Side-chain requirements of a minibinder against dihydroneopterin aldolase

The starting design is a helical minibinder of 89 residues that rests its third and fourth helices against dihydroneopterin aldolase, a folate biosynthesis enzyme, from Alphaproteobacteria. Every structure and every effect on binding described here is computed by a predictive model, not measured.

Target sequence: MIKKEKYIVLVKNLILKASVGIYPKEKIRKQKVRFNISITANDNIKTKNDISEFVSYEDVIKNVKNTINRGHTPLIENLAQNIAEKCLINKRILKIEIMIEKLETFKETESVGIKIIRMNKK

Starting design: NETLARIRELQGQMREAREAGDPDRARSLWIEVLRLAGMPEAEIQELLRTVAEMAGGDDAELMDLFLESAELWKNVYAYQLAQAEAANN

A model of the two together, with the target as the first chain:
């Protein structure tokens, strides 16, 4: 209600090695996983020039890295959900879109994956 | 934690087996790491078949895969242990 301007924080084509998937070889070796994250946030121009009060792509990347290091995640949908839940603790975030792709599953495709969209209740 | 220390010791022995060119010993040590990390025997047997297929008859690649997998499951175990210890406080 107070402010209607928005900005988008992007993390594009972040490739990390992650322990994910249900196939047996995915439990032997980490694989390349590509993340694309788009966060819509309120632009609060009345906030001081304190970078800690804005959504930071560095914090998003840390969140991704911390989440993939929690162990082996059989379903990438759960990986995406866990990342989204941690990001949405910040109530300035209105919406997060997360796409996660396994790059090595099938030689016939560039990737296979999922995309989720999550929003804060406000 | 005694189990995590044992896994790390086994990883060291796996590196020695690789230096010695001894894939049979590296495999036995890898299986022990997986057991200590809590993996069921049926799943270990499936991974044994899979790792052989991935290596394609290359013993050096096979031993590298054993070491990569051992590190992966050591880290899974270490994370779970840290979470369990935090929950008990």
């Amino acid at each position: 209600m107070i402010k209607k301007e928005k900005y988008i924080v992007l993390v594009k084509n972040l490739i990390l090695k992650a322990s994910v998937g249900i196939y047996p070889k995915e439990k032997i070796r980490k694989q390349k996983v590509r993340f694309n994250i788009s966060i819509t946030a309120n632009d609060n121009i009345k906030t001081k020039n304190d970078i800690s009060e804005f959504v930071s792509y560095e914090d998003v990347i840390k969140n991704v890295k911390n989440t993939i290091n929690r162990g082996h995640t059989p379903l990438i949908e759960n990986l995406a959900q866990n990342i989204a839940e941690k990001c949405l603790i910040n109530k300035r975030i209105l919406k997060i879109e997360i796409m996660i792709e396994k790059l090595e599953t099938f030689k016939e495709t560039e990737s296979v994956g999922i995309k989720i969209i999550r929003m804060n209740k406000k | 934690n005694e189990t995590l220390a044992r896994i790390r010791e086994l990883q060291g022995q796996m590196r020695e087996a690789r230096e010695a060119g001894d894939p049979d010993r590296a495999r036995s040590l890898w299986i022990e790491v997986l057991r200590l990390a809590g993996m069921p025997e049926a799943e270990i047997q499936e991974l044994l078949r899979t790792v052989a297929e991935m290596a394609g008859g290359d013993d050096a690649e096979l031993m590298d895969l054993f070491l990569e997998s051992a590190e992966l499951w050591k880290n899974v175990y270490a994370y779970q242990l840290a979470q369990a210890e935090a929950a008990n406080n």

The target's Ile28 lies at the centre of the site, surrounded by binder residues Leu47, Thr50, Val51 and Met54 of helix 3 and Leu65 and Ser69 of helix 4. Around this cluster, the binder's Glu43 forms a salt bridge with target Lys27, and its Glu61 and Glu68 pair with target Arg29. Further along helix 4, the binder's Leu72, Trp73, Val76 and Tyr79 extend the interface toward target Ser19, Arg70, Gly71 and His72. Each mutant carries edits to the binder and is compared with its parent, the best design up to that point.

E61P is predicted to weaken binding greatly. The parent's Glu61 pairs with target Arg29, whereas the mutant cannot be placed reliably on the target. Proline removes the charge and also lacks the amide hydrogen used in helical bonding, so it may distort helix 4.

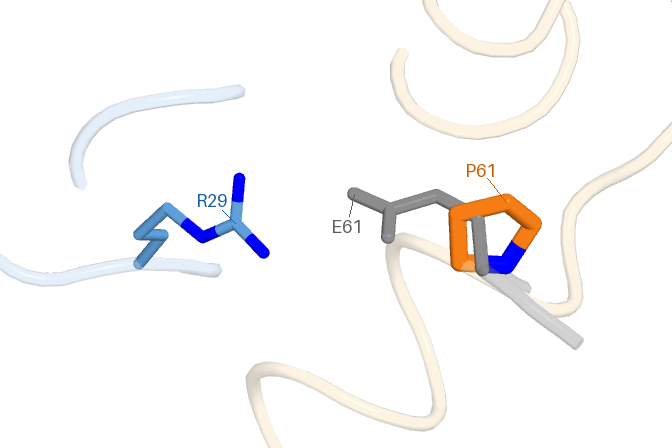
E61P near target Arg29, with the mutant laid onto the parent's pose, the old side chain in gray, the new one in orange and the target in blue. The close-ups each come from a single predicted structure, whose polar contacts are dashed; the text counts only contacts that most of the models share.

With E43W+E61Q, predicted affinity falls sharply. Trp43 only grazes target Lys27 and Gln61 makes no lasting contact, so both salt bridges are gone. Binder Leu65 also leaves target Ile28 and Arg29, although binder Glu68 gains packing against that arginine. This mutant alone cannot apportion the loss between its edits.

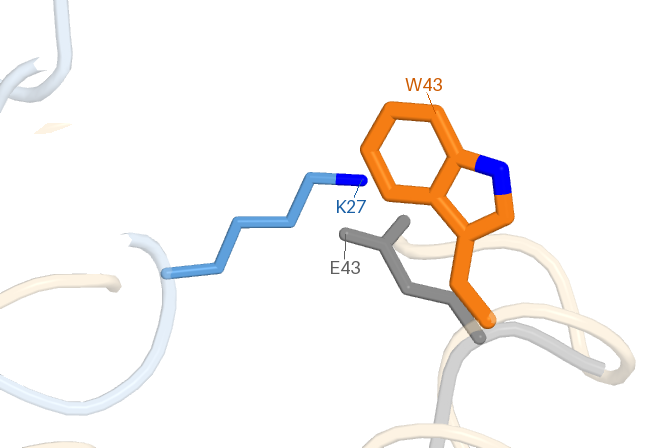
E43W beside target Lys27.

E61Q alone leaves predicted binding essentially unchanged. Its salt bridge to target Arg29 is lost, but binder Glu68 now packs against the arginine and may compensate. The charge at position 61 thus seems dispensable, which points to proline's backbone effect, and to Trp43 alone or together with Gln61, as the causes of the earlier losses.

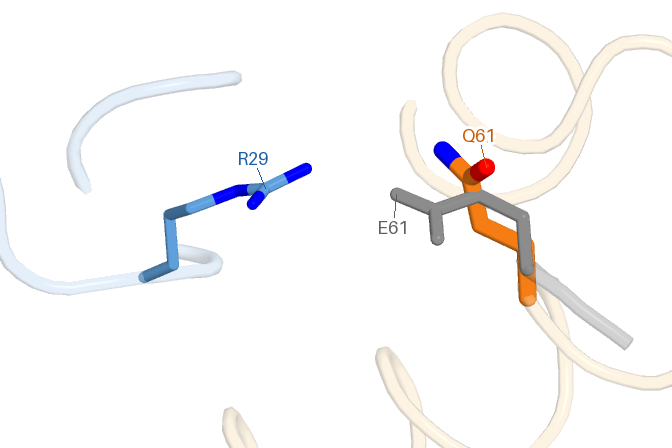
E61Q beside target Arg29.

Computed binding goes down steeply with V51L+L72V. In the parent, Val51 touches target Ile28 and Leu72 lies against target Ser19 and Lys27; the mutant has no dependable bound arrangement. Leucine may fit poorly at 51, or valine may be too short at 72, but the effects are not separated.

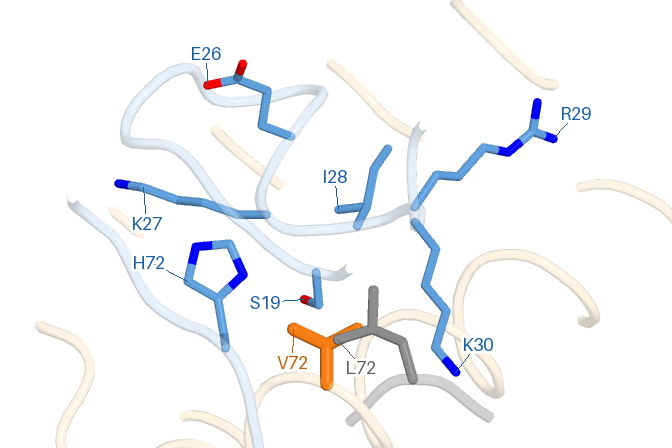
L72V among target Ser19, Lys27, Arg29, Lys30 and His72.

V76N is predicted to strengthen binding. Val76 rests on target Gly71 and His72, whereas Asn76 forms a hydrogen bond to the backbone of that histidine. Loops often leave backbone groups exposed, and an amide is a plausible partner for them. Elsewhere, binder Glu68 gains packing on target Arg29 and binder Thr50 loses touch with target Ile28. The edit is carried forward.

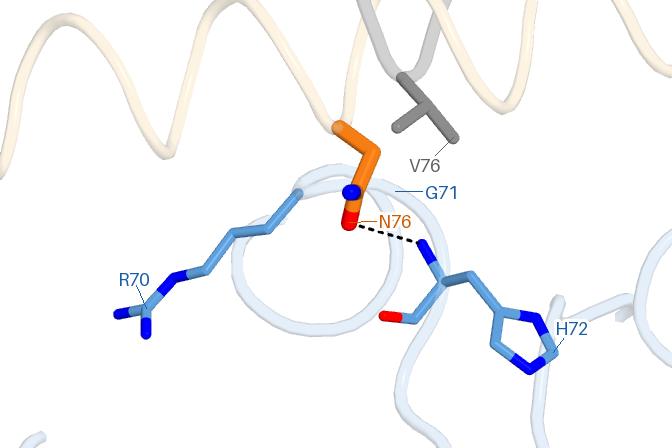
V76N beside target Arg70, Gly71 and His72.

Predicted binding is greatly reduced by S69F. The small Ser69 sits directly against target Ile28, and with phenylalanine no trustworthy complex emerges. There is probably no room for a ring where helix 4 approaches the target so closely.

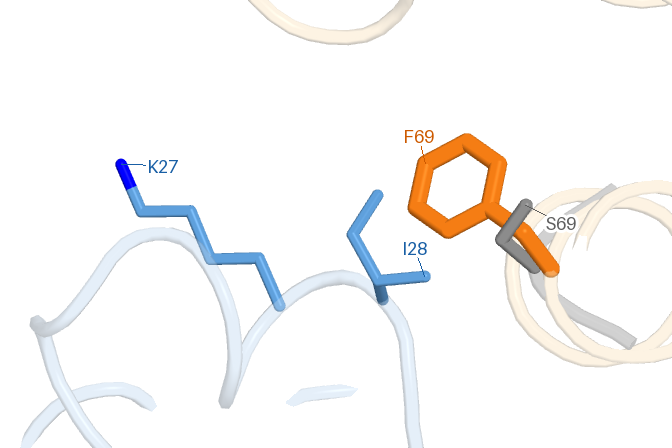
S69F next to target Lys27 and Ile28.

N76I is predicted to diminish binding. Ile76 leans on target Gly71, but its side chain cannot make the hydrogen bond that Asn76 offers the backbone of target His72. The loss of that bond, the shape of isoleucine or both may be responsible.

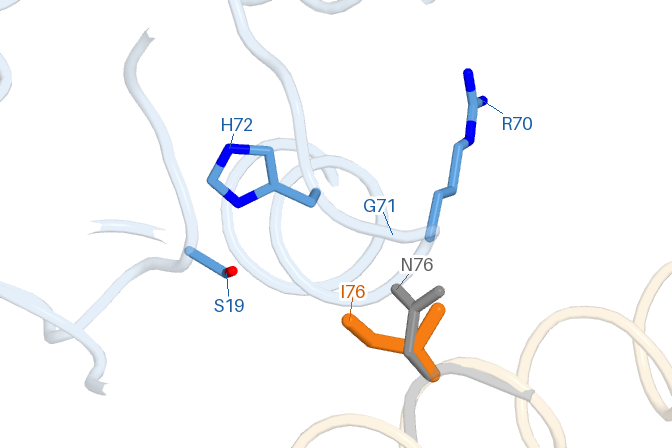
N76I near target Ser19, Arg70, Gly71 and His72, with the parent laid onto the mutant's pose.

With M54W, predicted affinity holds about level. Trp54 keeps the methionine's contacts with target Lys25 and Ile28 and also reaches Arg29, while binder Glu68 stops packing on that arginine. The position apparently has room for a large ring but gains nothing from it, and Met54 stays.

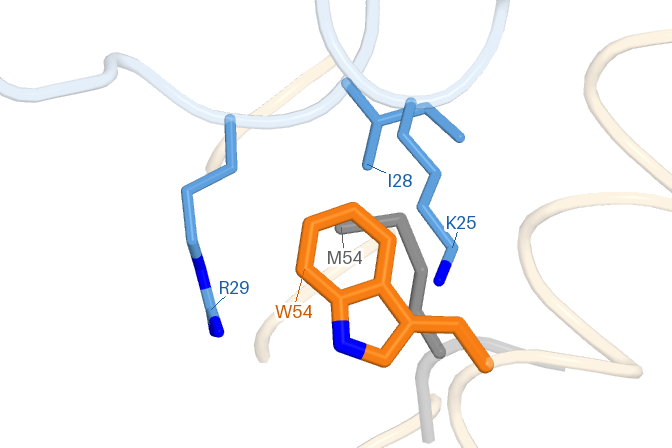
M54W against target Lys25, Ile28 and Arg29.

V51N+W73Q is predicted to weaken binding severely. The parent's Val51 contacts target Ile28, while its Trp73 lies against target Lys27 and His72 and donates a hydrogen bond to the lysine's backbone. The mutant finds no convincing placement. Lost nonpolar surface is a likely cause, though neither edit can be singled out.

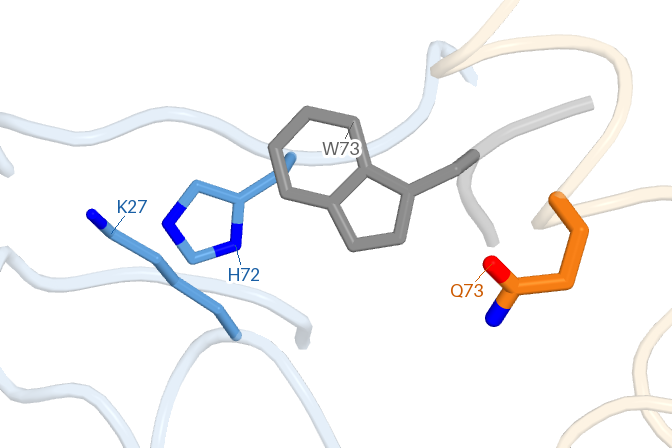
W73Q near target Lys27 and His72, with the mutant laid onto the parent's pose.

For W73K+N76S, predicted affinity falls steeply. The edits replace both Trp73 and Asn76, which bond to the target backbone at Lys27 and His72 respectively, and the binder's position becomes uncertain. Lysine brings positive charge to an already basic patch, and serine may be too short to reach. Both mutants lacking Trp73 fare badly, which suggests, without proving, that it matters.

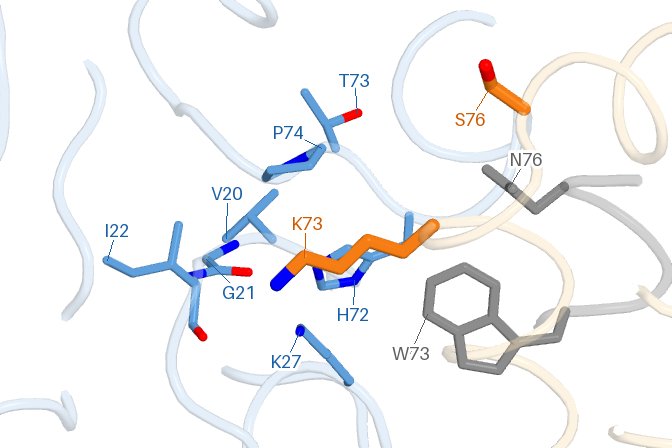
W73K+N76S laid onto the parent's pose, with target residues including Lys27 and His72.

L47K leaves computed binding about where it was. Leu47 touches target Pro24, Lys27 and Ile28, of which Lys47 keeps only Ile28. Binder Glu43 and Glu46 also release target Lys27 and Pro24, so this end of helix 3 seems to contribute little. The parent is retained.

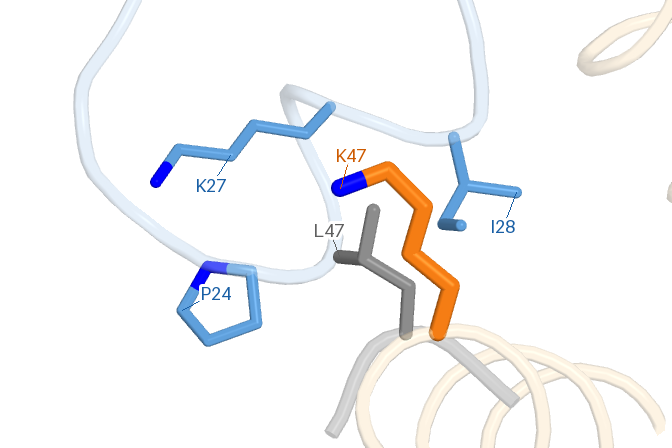
L47K facing target Pro24, Lys27 and Ile28.

V51I+L72I is predicted to boost binding. Ile51 keeps the contact with target Ile28 while adding a carbon, and binder Thr50 returns to that same residue. Leu72, which in this parent touches target Ser19 and Lys30, gives way to an isoleucine that also reaches target Arg29 and His72. The contrast with V51L+L72V suggests that exact shape matters as well as hydrophobicity. Neither edit is tested alone, and both are carried forward.

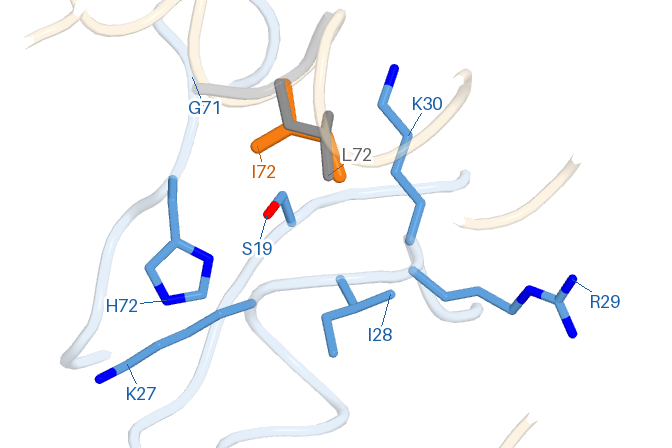
L72I among target Ser19, Arg29, Lys30 and His72.

Predicted binding is effectively unchanged by V33F. Position 33 lies on helix 2, where neither side chain makes lasting contact with the target. Binder Glu68 loses its packing on target Arg29 and a hydrogen bond to the backbone of target Lys30, at no evident cost. The edit is not kept.

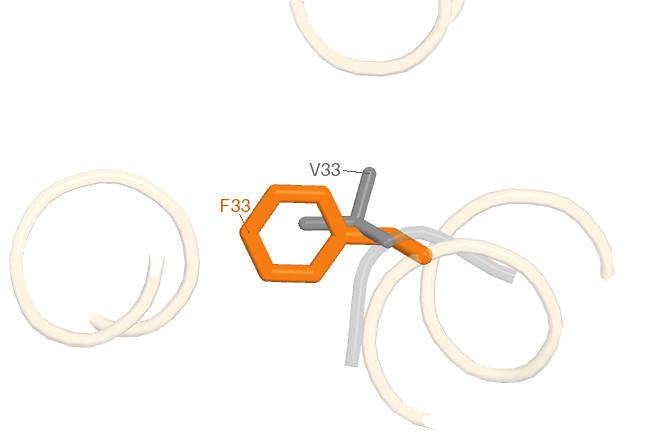
V33F, with no target residue near enough to be drawn.

The reversion N76V makes little difference to predicted affinity. Valine gives up the hydrogen bond to target His72 and again rests on that residue and target Gly71. The earlier advantage of asparagine therefore seems to depend on context, fading once Ile51 and Ile72 are present, and the contacts do not explain why. Asn76 remains in the parent.

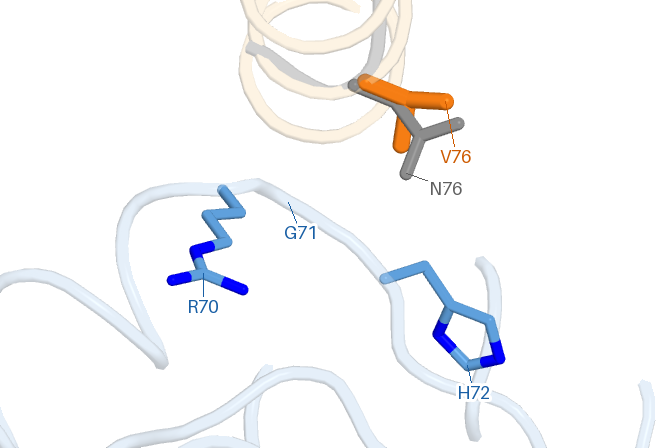
N76V beside target Arg70, Gly71 and His72.

With I51K+M54I, computed binding goes down sharply. Lys51 still touches target Ile28, but Ile54 loses that residue and keeps only target Lys25. Binder Leu65 also leaves target Ile28, and binder Glu61 and Glu68 both lose their salt bridges to target Arg29. A charge inside the nonpolar cluster, the shorter reach at 54 or both may unsettle the interface.

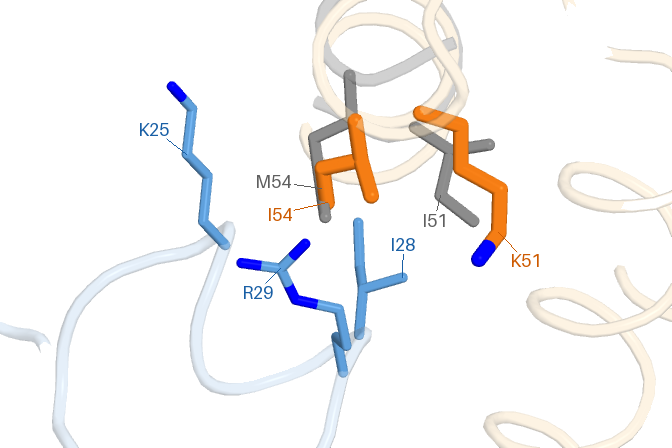
I51K+M54I near target Lys25, Ile28 and Arg29.

L47F+I51A leaves predicted binding roughly unchanged. Phe47 keeps target Lys27 and Ile28 but not Pro24, and Ala51 only brushes Ile28. The salt bridges of binder Glu43 and Glu68 disappear, while that of Glu61 survives. The larger ring may offset the smaller neighbour one helical turn away, but the pair is not adopted.

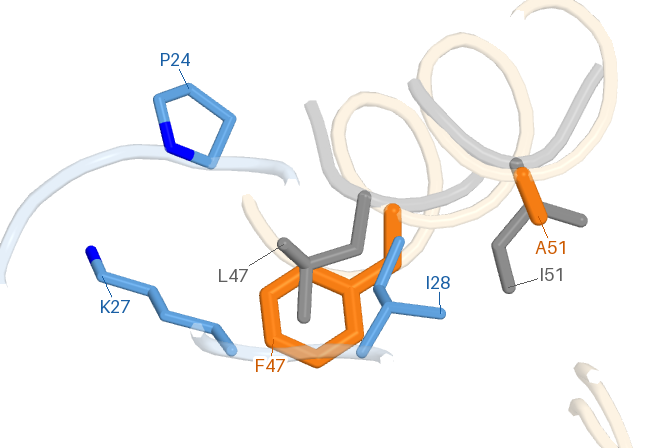
L47F+I51A facing target Pro24, Lys27 and Ile28.

Predicted affinity stays about the same with E43D. The shorter aspartate no longer reaches target Lys27, and no other contact changes, so this salt bridge appears dispensable. Its loss alone is thus unlikely to explain the result of E43W+E61Q. The parent keeps Glu43.

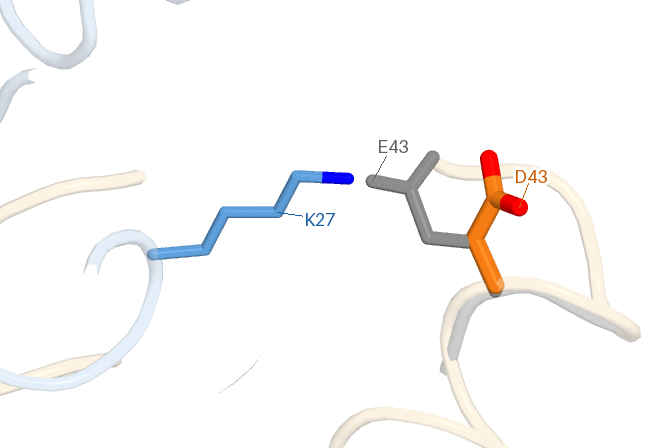
E43D beside target Lys27.

L47F+L65F is predicted to diminish binding greatly. Phe47 again touches target Lys27 and Ile28, while Phe65 keeps target Arg29 but loses the leucine's contact with Ile28. The salt bridges of binder Glu43 and Glu61 are lost too. Phe65 is a natural suspect, but Phe47 was tolerated only beside Ala51 and may be crowded beside Ile51.

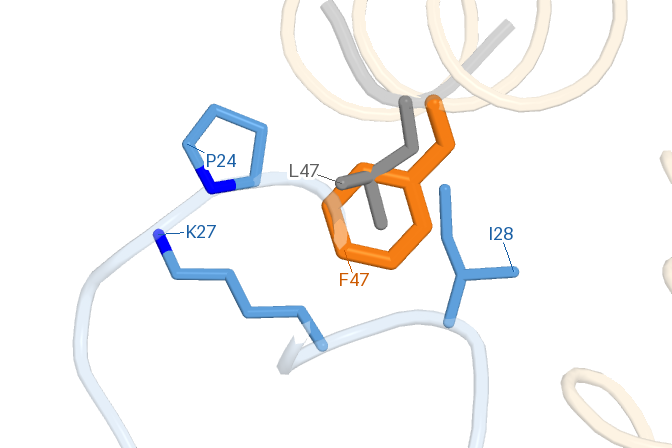
L47F facing target Pro24, Lys27 and Ile28.

With E68D, computed binding is much the same. Asp68 preserves the salt bridge to target Arg29 but gives up packing on it, along with the hydrogen bond to the backbone of target Lys30. Binder Ser69 gains a main-chain hydrogen bond with target Ile28. Either acid seems adequate here, and the edit is not carried forward.

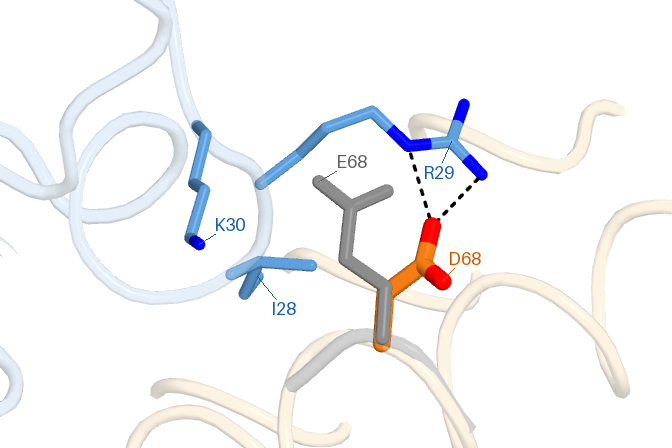
E68D near target Ile28, Arg29 and Lys30.

The best design overall is V51I+L72I+V76N. Its predicted binding is greatly improved over the start, and its interface is modelled with confidence.

Final design: NETLARIRELQGQMREAREAGDPDRARSLWIEVLRLAGMPEAEIQELLRTIAEMAGGDDAELMDLFLESAEIWKNNYAYQLAQAEAANN

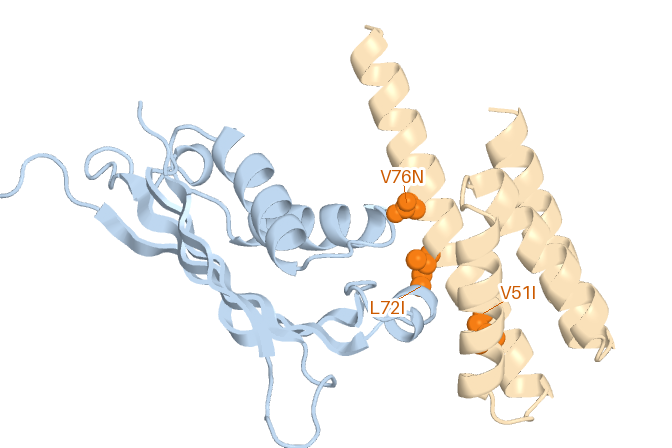
The final complex, with the target in pale blue, the binder in pale orange and the side chains that differ from the start as orange spheres.

Against this target, the predictions favor a closely fitted, largely nonpolar cradle around its Ile28. On the binder, this means isoleucine at 51 together with isoleucine at the nearby position 72, a far-reaching side chain such as methionine or tryptophan at 54, leucine at 65 and a small residue such as serine at 69. They also favor keeping binder Trp73 against target Lys27 and His72. Asparagine at 76 suits the backbone of the target loop, although valine does about as well in the final context. Target Arg29 is best given an acidic partner at binder position 61 or 68, as it has in every tolerated mutant, whereas binder positions 43 and 47 are more forgiving.

The predictions argue against proline at 61, a bulky ring at 69 and isoleucine at 76. On the less direct evidence of paired edits, they also disfavor polar or charged residues at 51, replacement of Trp73, and the combinations of Leu51 with Val72, Trp43 with Gln61, and Phe47 with Phe65.